# Fitting a nanobody to copper-exporting P-type ATPase A

How does a binder grip a surface where a tryptophan and a few aliphatic side chains lie among lysines and acidic residues? Nonpolar groups gain from being covered, while charged groups resist losing their water unless they find a partner. This site on copper-exporting P-type ATPase A from Bacteroidales presents both demands.

Target sequence: MKTRKLFLFAISLLLFGLTANAQEKKNGKQKKDVVTFTVNMTCDNCKKRIEKNVSWEKGVKDLRVDLEKKAVTITYNPQKTTKEKLKTTIEKLEYTCEIAE

Starting nanobody (VHH): EVQLVESGGGLVQPGRSLTLSCAASGFTVRDYGMGWYRQAPGKQRELVAAIRLFSTYYADSVKGRFTISRDNAKNSIYLQMNSLRPEDTALYYCARLELGSPTSPADVWGQGTQVTVSS

Structure prediction before any mutation:
């Protein structure tokens, strides 16, 4: 077990730093993740509607909408939202929305 | 401590321009909706403009004349006010908005900066 081994080896209080090294970078730093969706948007109003609704979603840190490629790329805080919630936000606007990978 | 500090208010003649600035500390403006409110004498405080990532909002009374912007490097927002009118006279507040919509309630307020447009 990763965490238990690290605690066993770092039983001494001197080794709090080992938990930082092994703790998956959770030492006070929020990580960001990126997801790209393919969305059946067809026009500038569609793009703006997606931008407006996704921009205000909790956890969203950045957004890029490429109408030509029908791609919505979202940078987000995975501790505040998920790609599934972001997908749902877009689908509530009545667009089809699939992870583009 | 979370703070918003407005500046740039003053007395100007109708038709002139002003730029308001709001410096934020204790949080990152990019992570929040930010807005400008104003309160004229005898009136309720009203949302003038808001910004979140690519989304901007403007009250109908200021569309085409005011522009909200954000400078992430300076952790600040601005309100460019052009073609000022006497009815724009108000105390202008910078605010951090709760997420959900541009009309969401504010949860952090600045002290306000006075804009007076003398006819």
């Amino acid at each position: 077990m990763k965490t238990r081994k690290l605690f066993l080896f770092a039983i001494s209080l001197l080794l709090f730093g080992l938990t930082a090294n092994a703790q998956e970078k959770k030492n006070g730093k929020q990580k960001k993740d990126v997801v790209t969706f393919t969305v059946n948007m067809t026009c500038d109003n569609c793009k703006k509607r997606i931008e407006k609704n996704v921009s205000w979603e909790k956890g969203v840190k950045d957004l890029r909408v490429d109408l030509e490629k029908k791609a919505v790329t979202i940078t987000y805080n995975p501790q505040k939202t998920t790609k599934e919630k972001l997908k749902t936000t877009i689908e509530k606007l009545e667009y089809t929305c699939e992870i583009a990978e | 401590e979370v703070q918003l500090v407005e500046s740039g208010g003053g007395l100007v003649q109708p038709g002139r321009s002003l730029t308001l600035s709001c410096a934020a500390s204790g949080f990152t403006v990019r992570d929040y909706g930010m807005g400008w409110y104003r309160q004229a004498p005898g009136k309720q405080r009203e949302l003038v403009a808001a910004i979140r990532l690519f989304s901007t909002y403007y009250a109908d009374s200021v569309k085409g004349r005011f522009t909200i912007s954000r400078d992430n490097a300076k952790n600040s927002i601005y309100l460019q006010m052009n073609s000022l009118r006497p009815e724009d006279t108000a105390l202008y507040y910078c605010a951090r908005l709760e997420l959900g919509s541009p009309t969401s309630p504010a949860d952090v307020w600045g002290q306000g900066t006075q804009v007076t447009v003398s006819s």

All structures and outcomes here are computed, with each variant judged by a score for its predicted interface and none tested at the bench. Residues are numbered sequentially along each chain, without an antibody numbering scheme. Mutations always belong to the binder and lie in its three binding loops, CDR1 to CDR3.

## CDR2 and its neighboring loops

Q: The starting design has no reliable predicted placement on the target, so its CDR2 residues Phe54 and Ser55 have no assignable contacts. What does Phe54Leu/Ser55Ala do?

A: It is expected to help greatly, and becomes the best design so far. Leu54 lies against target Glu51 and Leu63, and its backbone hydrogen-bonds to target Ser55. Ala55 meets target Lys52. Compact nonpolar groups probably suit the hydrocarbon parts of these side chains, though neither mutation can be credited alone.

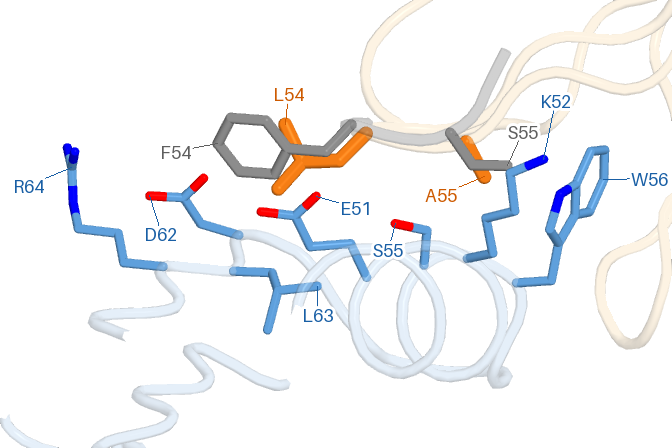
Phe54Leu/Ser55Ala near target Glu51, Lys52, Ser55 and Leu63, with old side chains gray, new ones orange and target residues blue. Here and below, any dashes link polar atoms that lie close in one sampled model; the text follows the consensus of the predictions, so the two can differ.

Q: Leu54 now touches target Glu51 and Leu63, while Leu99 in CDR3 rests on target Trp56 and Lys58. How does Leu54Pro/Leu99Gly compare?

A: It is far inferior by the score, and the binder has no dependable placement. Proline lacks a backbone NH and constrains the loop, while glycine removes a side chain. Either could be responsible.

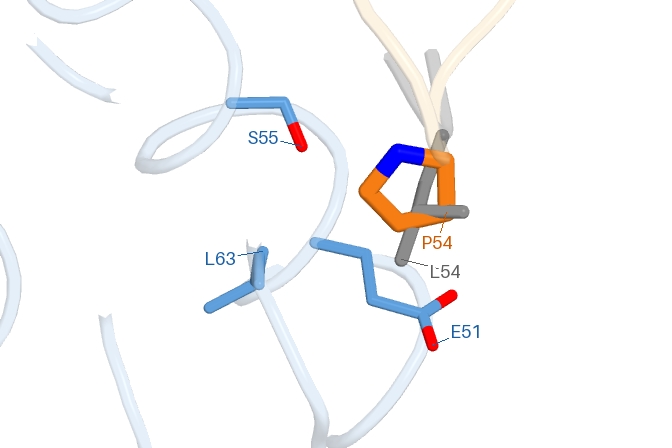
Leu54Pro beside target Glu51, Ser55 and Leu63.

Q: Leu53 in CDR2 sits against target Ser55, Val60 and Lys61. What follows from Leu53Glu?

A: This mutation is expected to hurt badly, and no convincing complex emerges. Despite the nearby lysine, a carboxylate probably loses too much hydration in a spot that leucine can fill cheaply.

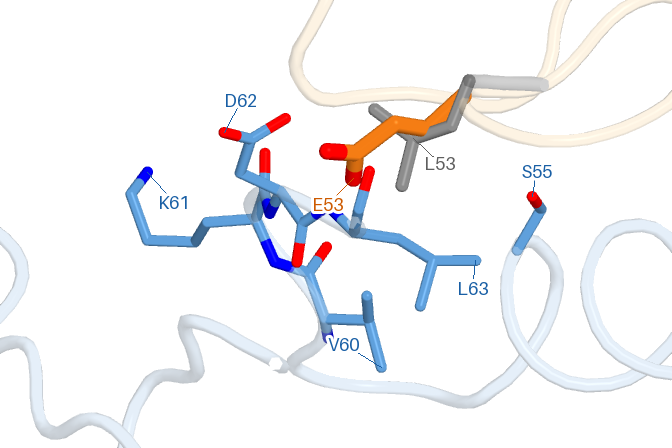
Leu53Glu laid onto the earlier design's pose, with target Ser55, Val60 and Lys61.

Q: Leu54Gln/Leu97Arg replaces the CDR2 leucine on target Glu51 and Leu63 and a CDR3 leucine on target Trp56. How does it fare?

A: The variant is inferior by the score. Gln54 still touches target Glu51 and hydrogen-bonds to the backbone of target Leu63, and Arg97 stays on the tryptophan. However, Leu53 loses target Val60 and Leu99 loses target Lys58. The new hydrogen bond apparently does not repay the lost packing.

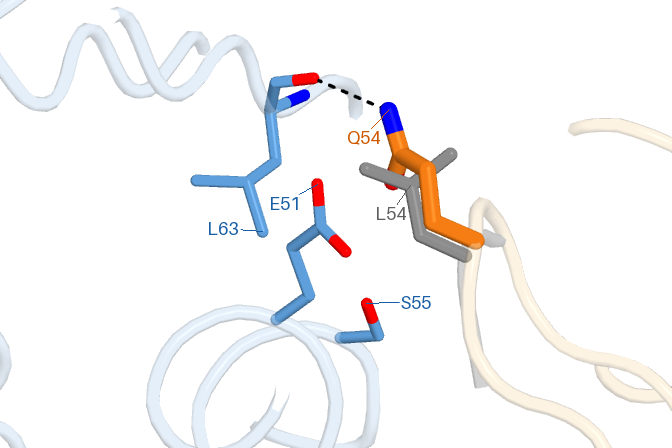
Leu54Gln with target Glu51, Ser55 and Leu63.

Q: Arg30 in CDR1 forms a salt bridge with target Asp62. Arg52 in CDR2 touches target Ser55 and Trp56 and hydrogen-bonds to the target backbone at Ser55 and Val60. What about Arg30Tyr/Arg52Glu?

A: The pair is expected to hurt severely, leaving the binder's position uncertain. Tyrosine cannot keep the salt bridge, and glutamate cannot donate arginine's hydrogen bonds, so both may contribute.

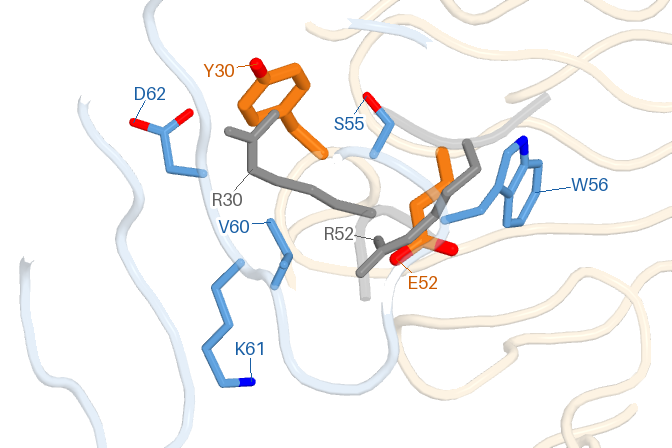
Arg30Tyr/Arg52Glu near target Ser55, Trp56, Val60 and Asp62.

Q: Ala55 contacts target Lys52, and Leu99 contacts target Trp56 and Lys58. Is Ala55Gln/Leu99Lys expected to help or hurt?

A: It is expected to hurt a great deal, and yields no trustworthy arrangement. Glutamine may crowd the target helix, and the added lysine may be repelled by target Lys58.

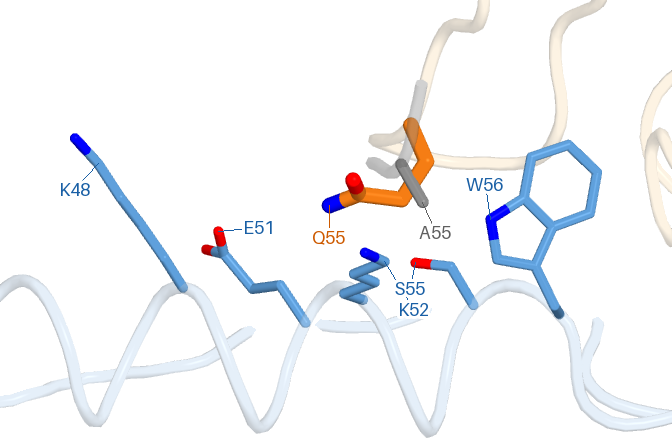
Ala55Gln facing target Glu51, Lys52 and Trp56.

Q: Leu53Gln puts a neutral amide where leucine meets target Ser55, Val60 and Lys61. What happens?

A: By the score it is far inferior, again without a reliable placement. Since glutamine and glutamate both fare poorly here, negative charge alone is an unlikely explanation. The position seems to need nonpolar packing.

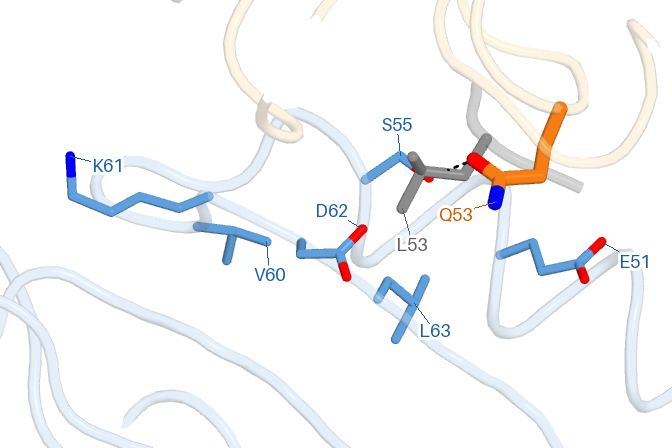
Leu53Gln among target Ser55, Val60 and Lys61.

Q: Leu53Phe/Ala55Ser changes that same leucine and restores the original serine where alanine touches target Lys52. What is the result?

A: The variant is expected to hurt considerably, and its contacts cannot be assigned. The ring may be too bulky, or the hydroxyl may be unwelcome. The starting design also had this serine and no settled placement, which is suggestive but does not isolate it.

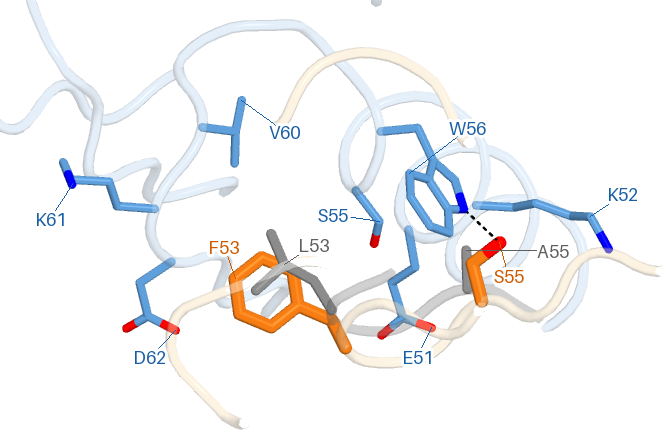
Leu53Phe/Ala55Ser with target Lys52, Ser55, Val60 and Lys61.

Q: Leu54 lies on target Glu51 and Leu63, and Gly100 in CDR3 shares a backbone-to-backbone hydrogen bond with target Trp56. How does Leu54Thr/Gly100Ser perform?

A: It proves far inferior by the score, with no credible docking. Threonine is shorter than leucine and branches next to the backbone, while serine might disfavor a loop shape open to glycine.

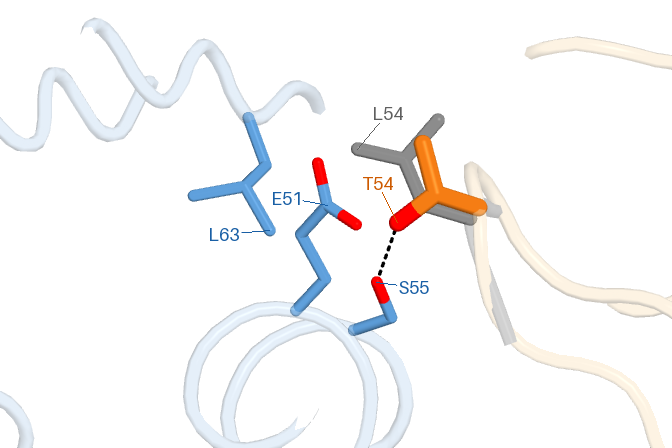
Leu54Thr next to target Glu51, Ser55 and Leu63.

Q: Consider Leu54Tyr/Leu99Thr, which alters the same CDR2 contact along with the leucine on target Trp56 and Lys58. Which way does it go?

A: It is expected to hurt. Tyr54 keeps leucine's contacts and Ala55 gains target Trp56, but Thr99 has no consistent partner. Leu53 also loses target Val60, and Leu97 loses target Trp56. Thinner packing across both loops is a plausible cause.

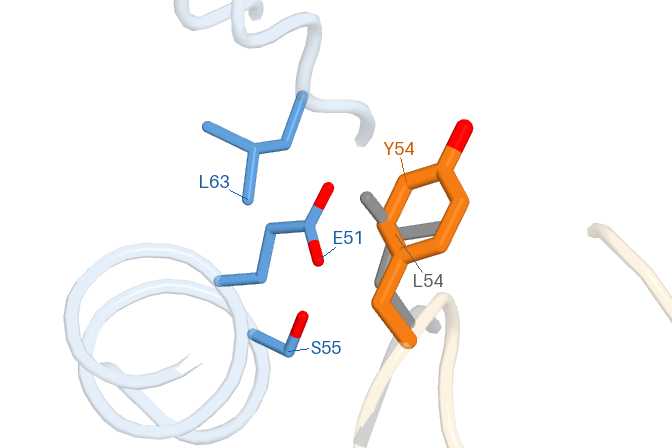
Leu54Tyr alongside target Glu51, Ser55 and Leu63.

Q: Ile51 in CDR2 only grazes target Trp56, and Ala55 rests on target Lys52. What does Ile51Val/Ala55Thr bring?

A: A far inferior design by the score, with no clear binding position. Threonine may be too large for the alanine's place against the helix, although this pair alone cannot separate the two mutations.

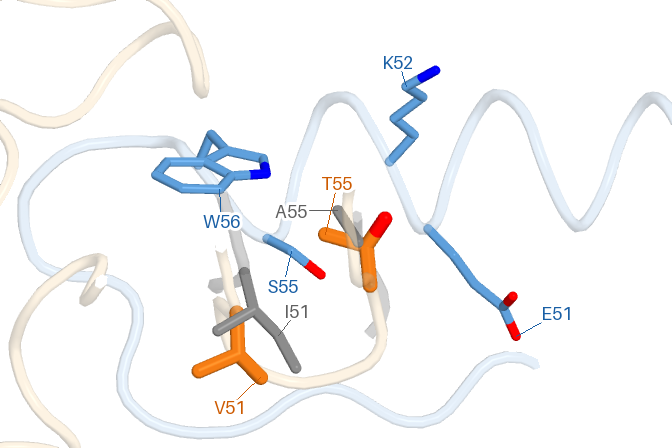
Ile51Val/Ala55Thr near target Glu51, Lys52, Ser55 and Trp56.

## CDR3 and the loop after the target helix

Q: The best design so far still carries only Phe54Leu/Ser55Ala. Its Glu98 brushes target Trp56, and Leu99 lies on target Trp56 and Lys58. What does Glu98Arg/Leu99Glu do?

A: It is superior by the score, and both mutations are carried forward. Glu99 touches target Lys58, hydrogen-bonds to the backbone of target Gly59 and forms a salt bridge with target Lys80. Arg98 makes no lasting target contact, while Ala55 gains target Trp56. Matching an acid to the lysines is a likely reason, but Arg98 could contribute indirectly.

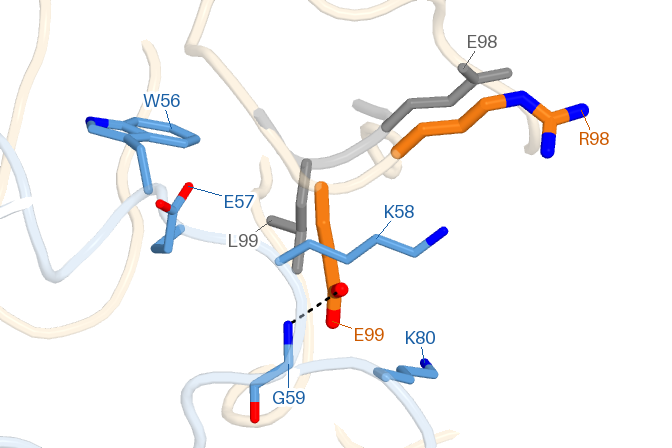
Glu98Arg/Leu99Glu with target Trp56, Lys58, Gly59 and Lys80.

## Binder positions 51 to 54

Q: On this new background, Ile51 still makes only glancing contact with target Trp56. What does Ile51Val do alone?

A: The score is about the same, and the mutation is not kept. Valine is just as peripheral. This points to Ala55Thr as the likelier problem in the earlier pair, although the background has changed.

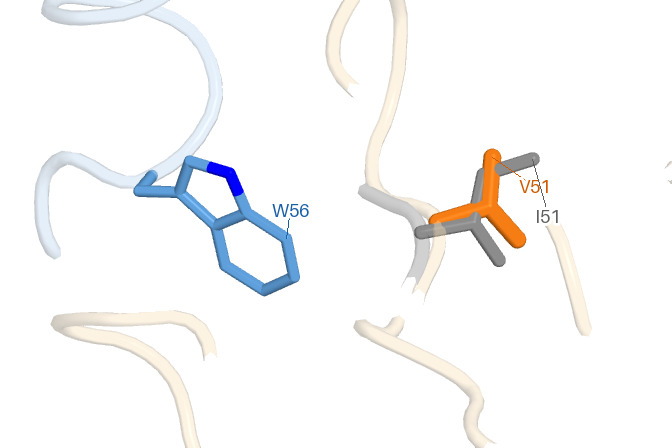
Ile51Val beside target Trp56.

Q: Leu53Gln/Gly100Trp replaces the leucine on target Ser55, Val60 and Lys61 and the glycine hydrogen-bonded to target Trp56. How does the combination fare?

A: It is expected to hurt greatly, and no reliable complex is predicted. Leu53Gln was very damaging alone and may suffice here, so little can be concluded about tryptophan at position 100.

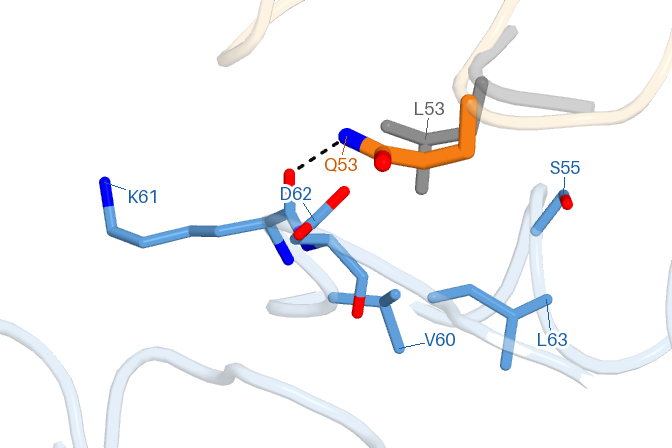
Leu53Gln near target Ser55, Val60, Lys61 and Asp62.

Q: Leu54 touches target Glu51 and Leu63, with a backbone hydrogen bond to target Ser55. What happens when Leu54Ile swaps in its isomer?

A: The variant is far inferior by the score. Ile54 keeps both packing partners, but the hydrogen bond disappears and Ala55 loses target Lys52 and Trp56. Branching next to the backbone may shift the loop, which would also fit the variant containing Thr54.

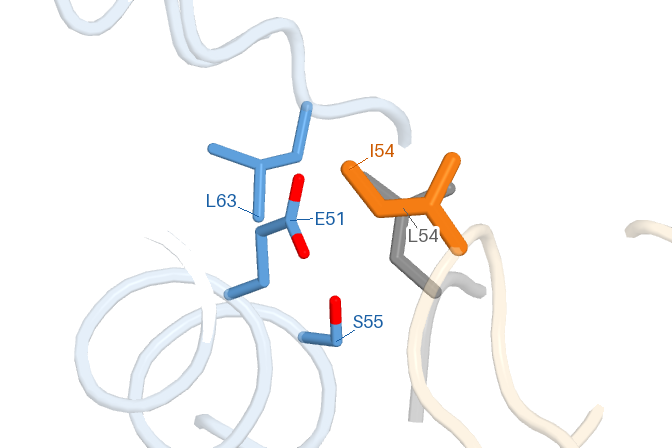
Leu54Ile with target Glu51, Ser55 and Leu63.

Q: Arg52 now lies on target Trp56 and hydrogen-bonds to the backbone of target Val60, while Leu53 covers target Ser55, Val60 and Lys61. What about Arg52Thr/Leu53Met?

A: Together they are expected to hurt badly, and the placement becomes uncertain. Threonine probably cannot reach arginine's partners, and methionine, though nonpolar, may not reproduce leucine's fit.

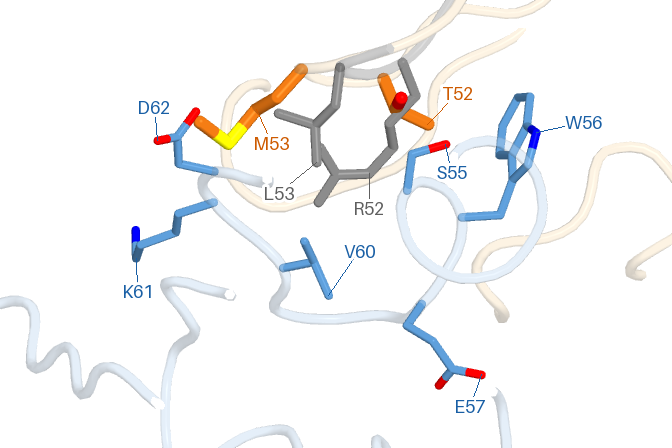
Arg52Thr/Leu53Met among target Ser55, Trp56, Val60 and Lys61.

## Around target Trp56

Q: Ile51Phe places an aromatic ring where isoleucine skims target Trp56. Does it matter?

A: It is expected to make little difference, so Ile51 stays. Phenylalanine also scarcely reaches the tryptophan. With smaller and larger residues both tolerated, this side chain seems to contribute little to the interface.

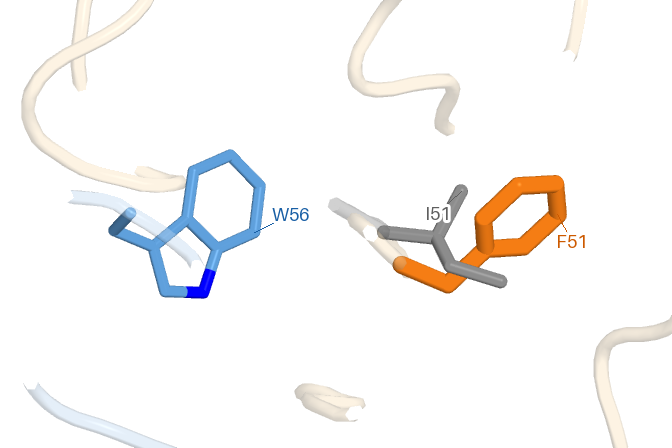
Ile51Phe near target Trp56.

Q: Pro102 in CDR3 rests against target Trp56. How does Pro102His compare?

A: The two are roughly level by the score, and proline is retained. Histidine keeps the contact, suggesting that either ring offers an adequate surface.

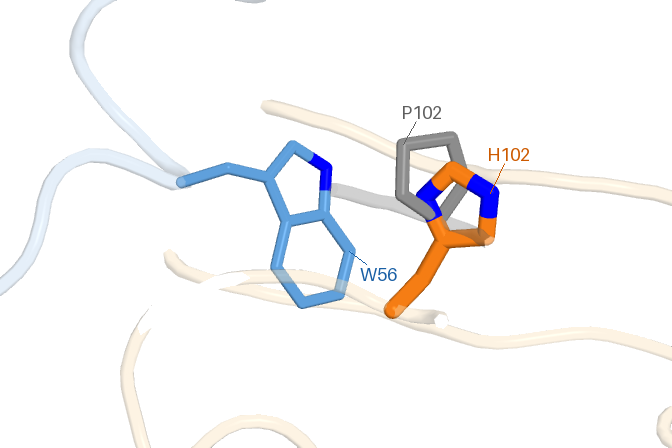
Pro102His next to target Trp56.

Q: Ser101 in CDR3 has only marginal contact with target Trp56. What is the effect of Ser101Gly?

A: It is expected to help, giving a new best design so far. Gly101 hardly touches the tryptophan either, so its contacts do not explain the gain. Glycine may let the loop bend with less strain.

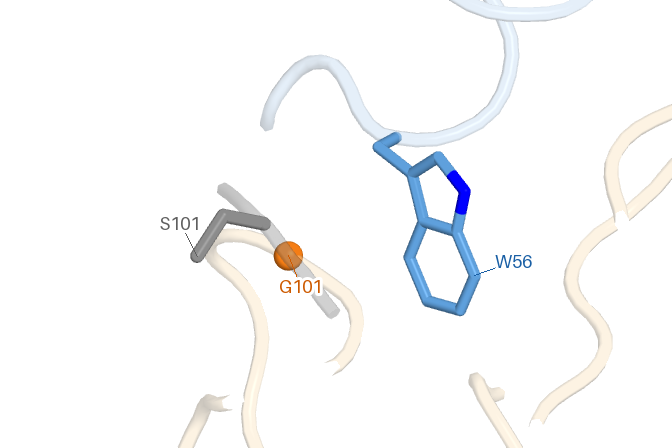
Ser101Gly alongside target Trp56.

## The whole interface

The best design overall carries Phe54Leu/Ser55Ala/Glu98Arg/Leu99Glu/Ser101Gly. It is far superior to the start by the score, although its interface is predicted with only moderate confidence.

Final sequence: EVQLVESGGGLVQPGRSLTLSCAASGFTVRDYGMGWYRQAPGKQRELVAAIRLLATYYADSVKGRFTISRDNAKNSIYLQMNSLRPEDTALYYCARLREGGPTSPADVWGQGTQVTVSS

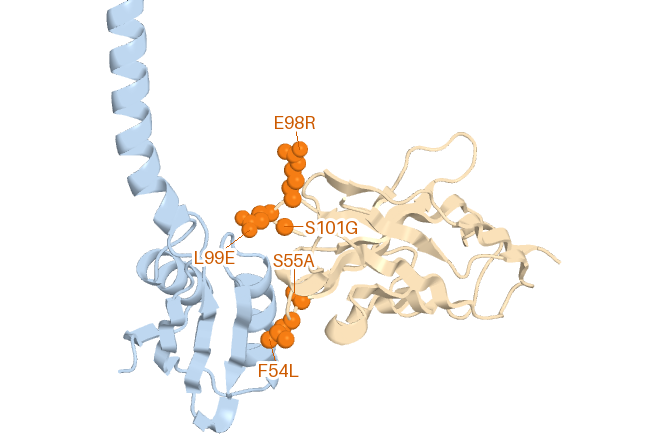
The final complex, with the target pale blue, the binder pale orange and side chains that differ from the start as orange spheres.

The predictions favor a closely fitted CDR2. Arg52 spans target Trp56 and the backbone of target Val60. Leu53 covers target Ser55, Val60, Lys61 and Asp62, Leu54 meets target Glu51 and Leu63 while hydrogen-bonding through its backbone, and the small Ala55 fits against target Lys52 and Trp56. Binder Ala50, Leu97 and Pro102 add nonpolar cover around the tryptophan.

Around this core, the favored design pairs opposite charges: Arg30 with target Asp62, and Glu99, introduced together with Arg98, with target Lys80. Glycine is preferred to serine at binder position 101, whereas positions 51 and 102 tolerate the replacements tried.

The clearest things to avoid are polar side chains at binder position 53 and isoleucine at 54. The predictions also lean against enlarging Ala55 or replacing Arg30, Arg52 or Gly100, though that evidence comes only from paired mutations.